The binder in these trials covers a patch of the hydrogenase maturation factor HypA from Planctomycetota, made up of one face of a helix, the loop that follows it, and a nearby strand. The binder is a nanobody, with binding loops CDR1, CDR2 and CDR3.

Target sequence: MHEAAVAENIIDAVIAQAPKKGGRVIRVVISCGQMNAVNDEAMEFAFDAAAEGTICKGAKLKIKHIPLKAKCKLCGKKFNYDLYDPCCPKCAKSDFEIGEDAPLLLEEIEFEEKR

Starting nanobody: QVQLVESGGGLVQAGGSLRLSCAASGRTDSISYMGWFRQAQGKEREFVATIVWSSGATYYTNSVKGRFTISRDDATNTVYLQMNSLKPEDTAIYYCAATEVPTGPPFDLSAIEYYWGQGTQVTVSS

The predicted pose of the binder on its target:
């Protein structure tokens, strides 16, 4: 459901960037943070489905997961926030600052090279 | 900030033709592409055709290729959909859409802006 909407947005964005002389899309790269994360398998499935009948058919989707950075208020240790263990890895306290989570970005579109 | 006004819908017999038009007004200099979507009763809205504003490239859904032609008039900021060889399956409300896609990539997918007209009914009788 979330992944299906993201896939359609990706296709729309790729169409807007299509070169005048055409060309197929080879690869699309997106990135997401922790709070807006996509499931890789579901996202790839939704992308392949949305790409049918478009210049994106057969294109590879690459998904980057950007870690959410944190800093312990007690000892100053910088670490990646872990949803399953939300504490400082050095002092085991739960008093830390969380940085800004990465947005859901369209990072790159690779079009087939033309002669 | 973009207003879209459709016209040209109506009732037509199978095999007939209609031409839809969509006039854009307001801040039209930021539009990336314009196009047409349609929604049949009880179905989700589906893509029909689009034209990329900067390049003039056109794209169509498979079911309308060879029958429908999208075109534009830069002087009037108007997009047309010439619909030939109409079938009862083409019956739907047709919506004009305009999309602003940020310069890039990279850009945040939530920054894509969509504008819609109010729709025009196309009915194809058998």

Numbering runs sequentially along each chain, without an antibody scheme. All structures and effects are computed, and none is measured by experiment. Each trial alters the baseline, the best design so far.

## Trial 1: position 109

What happens to binding if we change leucine 109 to valine? It is predicted to weaken.

In CDR3, Leu109 rests against the target's Asn9, Ile10, Leu104 and Leu106, and its backbone hydrogen-bonds to that of Leu104. The variant has no reliable pose. Valine is probably too short for this largely hydrophobic site.

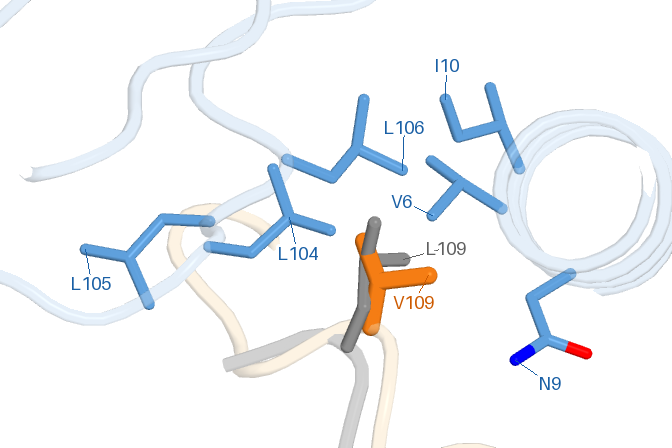
Leucine 109 to valine near target Ile10, Leu104 and Leu106, with the old side chain gray, the new one orange and target residues blue. Throughout, dashed lines are the polar contacts of just the one model drawn; the text follows the consensus of the predictions, so the two can differ.

## Trial 2: position 53

What is the net effect of changing tryptophan 53 to serine? Predicted binding stays about the same.

Neither side chain at this CDR2 position keeps steady contact with the target, which likely explains the indifference. The baseline keeps tryptophan.

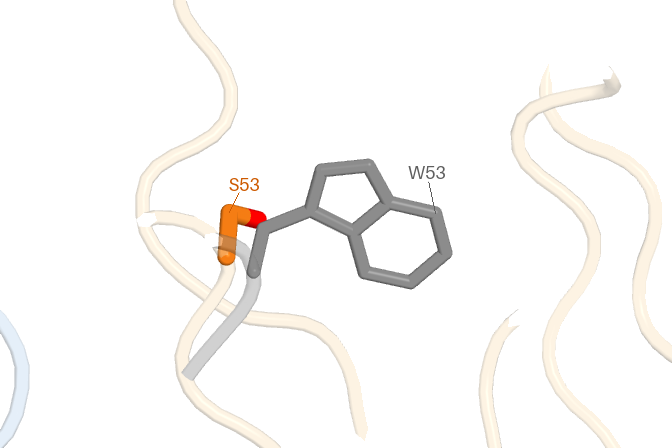
Tryptophan 53 to serine, with no target residue close enough to draw.

## Trial 3: position 114

Would changing tyrosine 114 to tryptophan improve the baseline? No, the prediction is a setback.

Tyr114, in CDR3, hydrogen-bonds to the target's Asn9 and Asp12 and leans on Asp12. The variant cannot be placed with confidence. Losing the hydroxyl may matter in this setting.

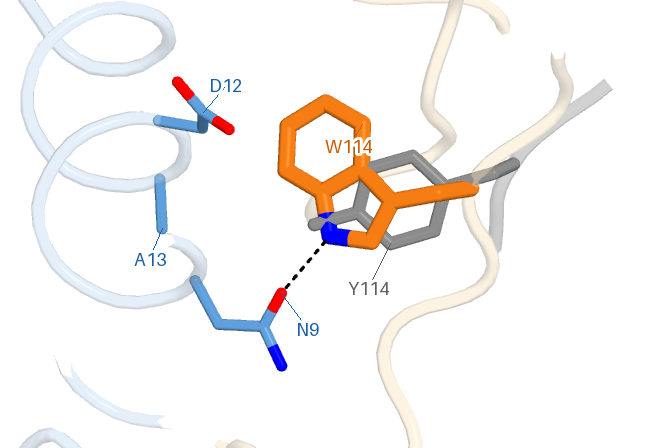
Tyrosine 114 to tryptophan near target Asn9, Asp12 and Ala13.

## Trial 4: positions 111 and 114

What if we pair alanine 111 to lysine with tyrosine 114 to tryptophan? Binding is expected to weaken.

Ala111, in CDR3, has no lasting target contact. Lysine there does not rescue the tryptophan variant, whose pose remains uncertain.

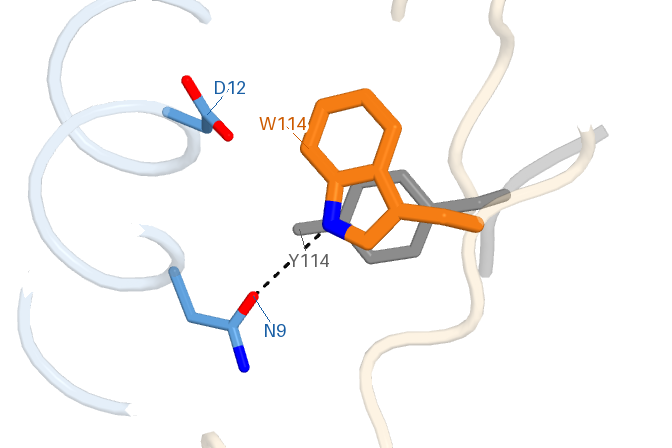
Tyrosine 114 to tryptophan near target Asn9 and Asp12.

## Trial 5: position 99

What is the net effect of changing threonine 99 to leucine? A gain in predicted binding.

Thr99, in CDR3, makes no steady contact, whereas leucine reaches the target's Asp12, plausibly covering more of the helix with its longer side chain. Binder Asp108 also picks up target Leu105, while binder Leu109 loses Asn9. Leu99 joins the baseline.

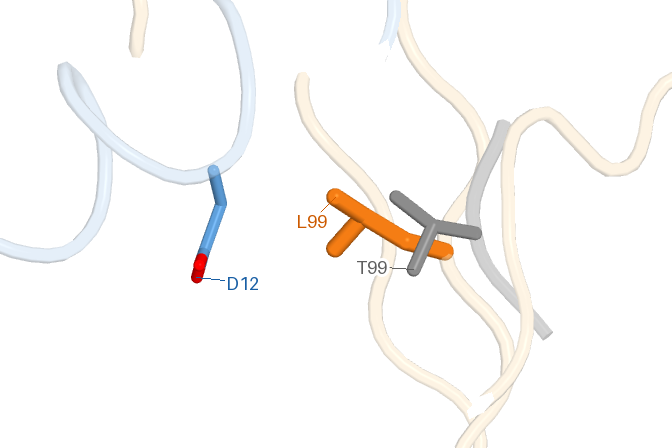
Threonine 99 to leucine beside target Asp12.

## Trial 6: positions 33 and 105

Would tyrosine 33 to serine, with proline 105 to tyrosine, improve the baseline? Yes, an improvement is predicted.

In CDR1, serine keeps the contact with target Ala16 but gives up the packing and hydrogen bond with Asp12. In CDR3, Tyr105 retains proline's contacts with target Leu106, Glu107 and Ile109, drops Glu108, and hydrogen-bonds to Gln17. Bridging strand and helix may help, but neither substitution is tested alone. Both are carried forward.

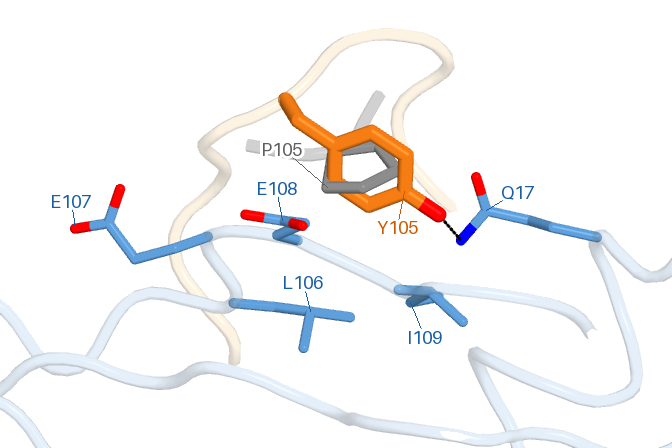
Proline 105 to tyrosine near target Gln17, Leu106, Glu107 and Ile109.

## Trial 7: positions 32, 33 and 101

What happens with serine 32 to glycine, serine 33 to isoleucine and valine 101 to leucine? Modelled binding gets weaker.

Gly32 loses a faint contact with target Ala16, which Ile33 still meets. In CDR3, Leu101 keeps target Ala13 but trades Gln17 for Ala16. Binder Tyr105 loses its bond to Gln17 and its contact with Leu106. Extra bulk against the helix may shift the loop, though the cause is not isolated.

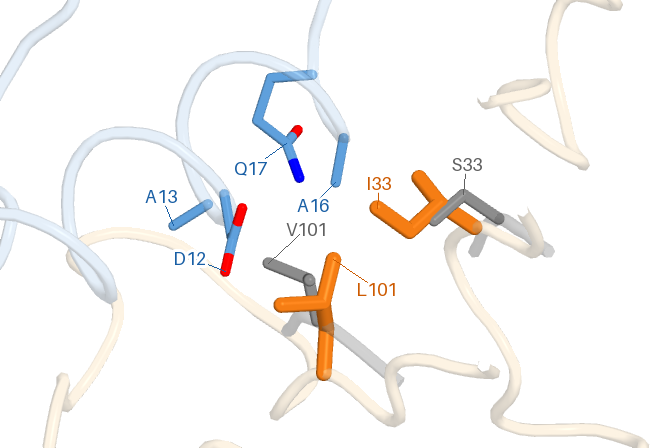
Valine 101 to leucine and serine 33 to isoleucine near target Ala13, Ala16 and Gln17.

## Trial 8: positions 50, 107 and 108

What is the net effect of threonine 50 to leucine, phenylalanine 107 to tryptophan and aspartate 108 to leucine? A large predicted loss.

In the baseline, Thr50 of CDR2 touches target Ile15. In CDR3, Phe107 lies against target Leu106, with a hydrogen bond between their backbones, and Asp108 meets Leu105. No dependable pose emerges for the variant. Crowding is possible, since all the replacements are bulkier.

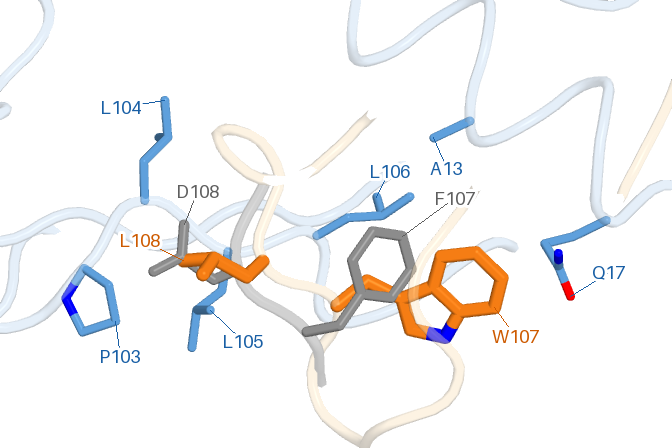
Phenylalanine 107 to tryptophan and aspartate 108 to leucine near target Gln17, Leu105 and Leu106.

## Trial 9: positions 57 and 107

Would alanine 57 to serine, with phenylalanine 107 to isoleucine, be an improvement? No, it is a computed setback.

In CDR2, Ser57 only grazes target Lys20, which alanine rests against. Ile107 preserves the packing and backbone bond with target Leu106 and adds Gln17, while binder Val101 and Tyr105 lose their hold on Gln17. Either substitution could be responsible.

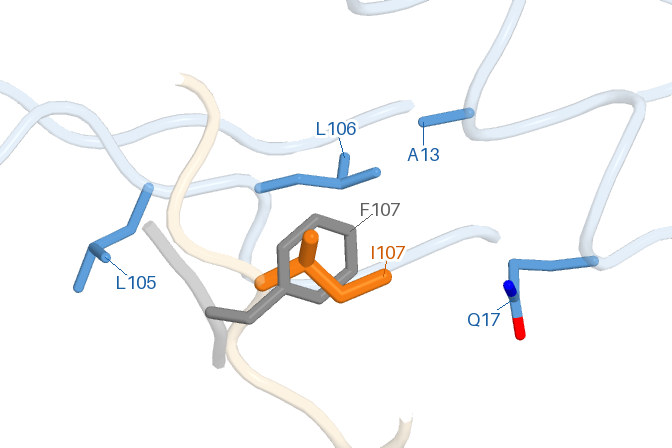
Phenylalanine 107 to isoleucine near target Gln17 and Leu106.

## Trial 10: positions 33, 105 and 107

What happens with serine 33 to tyrosine, tyrosine 105 to arginine and phenylalanine 107 to arginine? Predicted binding falls sharply.

Position 33 regains its original residue, while positive charges replace the rings beside target Leu106. The model finds no convincing pose. Arginine probably suits this nonpolar stretch poorly, despite the target's nearby Glu107.

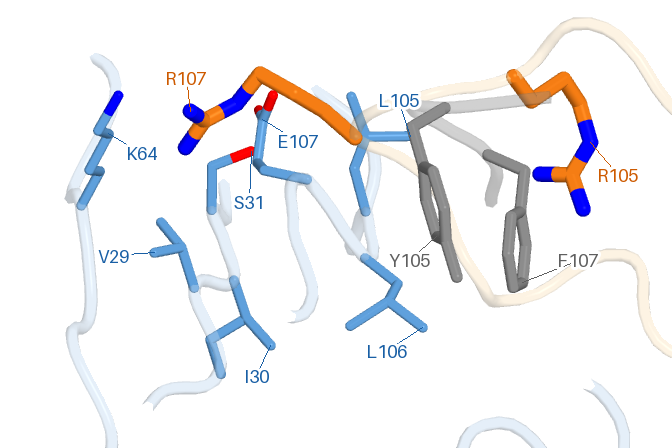
Phenylalanine 107 to arginine and tyrosine 105 to arginine, overlaid on the baseline's pose near target Ile30, Leu106 and Glu107.

## Trial 11: positions 57, 101 and 107

What is the net effect of alanine 57 to tyrosine, valine 101 to threonine and phenylalanine 107 to tryptophan? A large loss is expected.

These substitutions add bulk beside target Lys20 and Leu106, and a hydroxyl where valine meets Ala13 and Gln17. The pose is unresolved. Trp107 also appears in trial 8, making it suspect, but it is never tested alone.

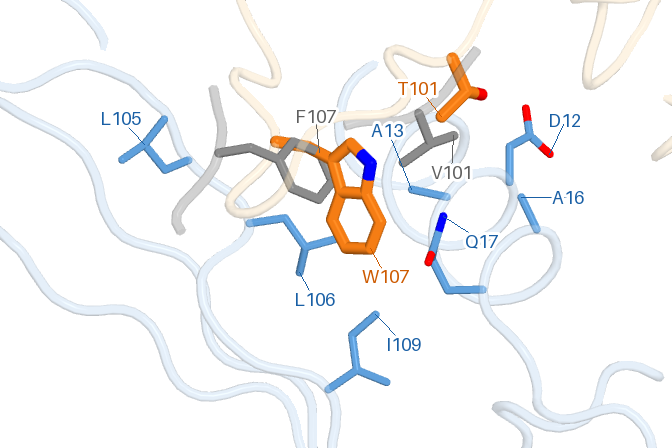
Phenylalanine 107 to tryptophan and valine 101 to threonine near target Ala13, Gln17 and Leu106.

## Trial 12: positions 59 and 107

Would tyrosine 59 to leucine, with phenylalanine 107 to aspartate, improve the baseline? No, a major setback is predicted.

Tyr59, in CDR2, covers target Ile15, Ala18 and Ile55 and hydrogen-bonds to the backbone of Pro19. Leucine cannot make that bond, and aspartate brings charge to target Leu106. Either could explain why no trustworthy pose is found.

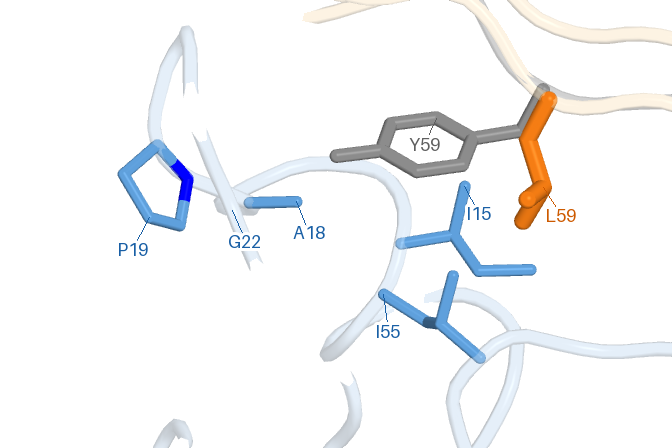
Tyrosine 59 to leucine, overlaid on the baseline's pose near target Ile15, Ala18, Pro19 and Ile55.

## Trial 13: positions 107, 111 and 114

What happens with phenylalanine 107 to isoleucine, alanine 111 to lysine and tyrosine 114 to tryptophan? Predicted binding improves.

Ile107 keeps its hold on target Leu106 and adds Gln17. Lys111 makes no steady contact. Trp114 retains packing and a hydrogen bond with target Asp12, but loses the bond to Asn9. Nearby, binder Leu109 gains target Leu105 and Leu106, and binder Ile112 gains Ala13, while binder Ser33, Thr50 and Ala57 lose contacts.

Each substitution has appeared in a losing variant, so the benefit seems to depend on the surrounding sequence, perhaps through a reseating of CDR3. All three enter the baseline.

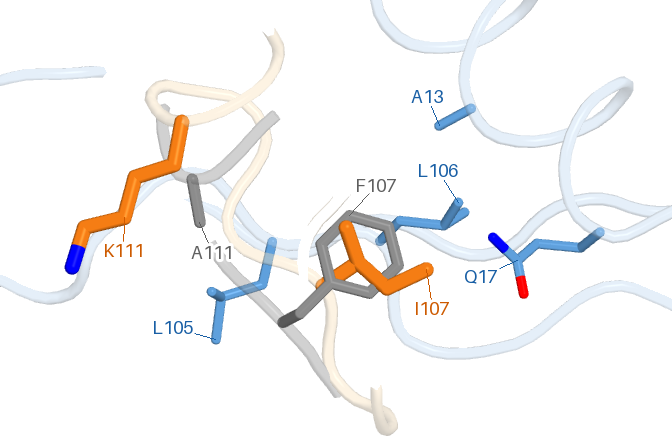
Phenylalanine 107 to isoleucine and alanine 111 to lysine, with target Ala13, Gln17, Leu105 and Leu106.

## Trial 14: position 109

What is the net effect of changing leucine 109 to asparagine? A large loss in computed binding.

Leu109 now nestles among target Ile10, Leu104, Leu105 and Leu106. Asparagine is similar in size but polar, and the variant has no clear pose. Together with the valine result, this suggests the site needs both reach and hydrophobicity.

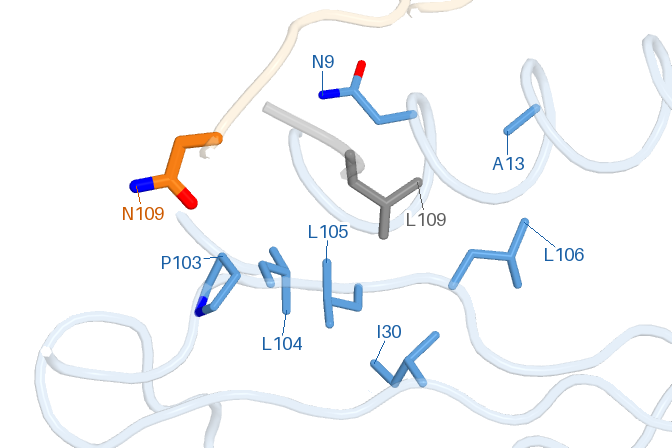
Leucine 109 to asparagine, overlaid on the baseline's pose near target Asn9, Leu104, Leu105 and Leu106.

## Trial 15: position 108

Would changing aspartate 108 to serine improve the baseline? No, it is a severe predicted setback.

Asp108 lies against target Leu105, and with serine the binder cannot be placed reliably. That contact does little to explain so large an effect. Aspartate may help shape the loop.

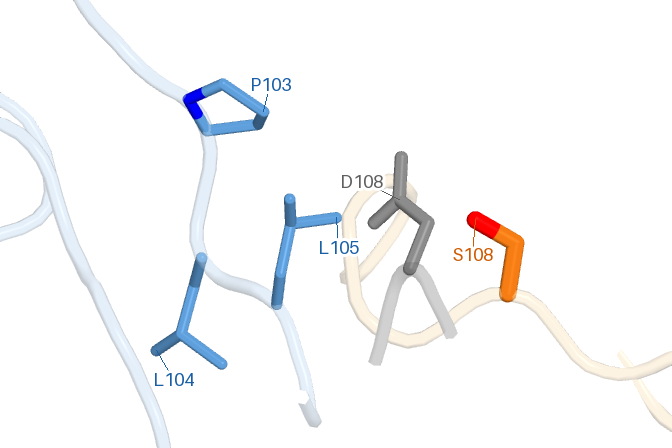
Aspartate 108 to serine near target Pro103, Leu104 and Leu105.

## What the target wants

The best design is that of trial 13, carrying Ser33, Leu99, Tyr105, Ile107, Lys111 and Trp114. It is predicted to bind far better than the start, with moderate confidence in its interface.

Final nanobody: QVQLVESGGGLVQAGGSLRLSCAASGRTDSISSMGWFRQAQGKEREFVATIVWSSGATYYTNSVKGRFTISRDDATNTVYLQMNSLKPEDTAIYYCAALEVPTGYPIDLSKIEWYWGQGTQVTVSS

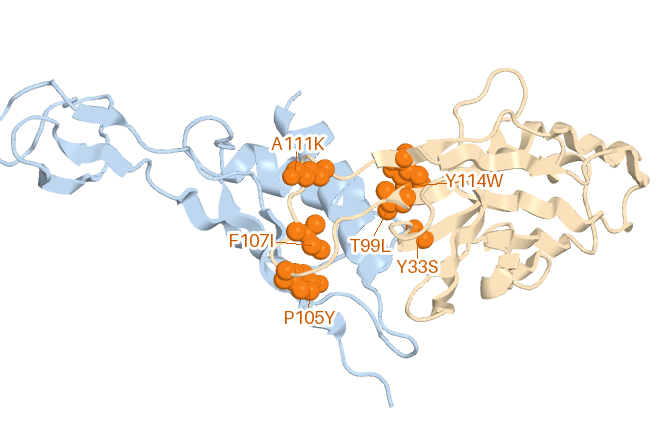
The final complex, with the target pale blue, the binder pale orange and side chains that differ from the start as orange spheres.

The predictions favor a CDR3 that runs along the target's strand, with binder positions 107 and 109 hydrogen-bonding to the backbones of Leu106 and Leu104. They favor leucine at 109, aspartate at 108, and isoleucine or phenylalanine at 107, with Tyr105 against target Glu107 and Ile109.

On the helix, they favor binder Leu99 against Asp12, Val101 against Ala13, and an aromatic hydrogen-bond donor at 114, where tryptophan succeeds only in combination. Binder Tyr59 covers target Ile15, Ala18 and Ile55.

They disfavor a shorter or polar residue at 109 and serine at 108. Charge or tryptophan at 107 also looks best avoided, although that evidence comes only from combined substitutions.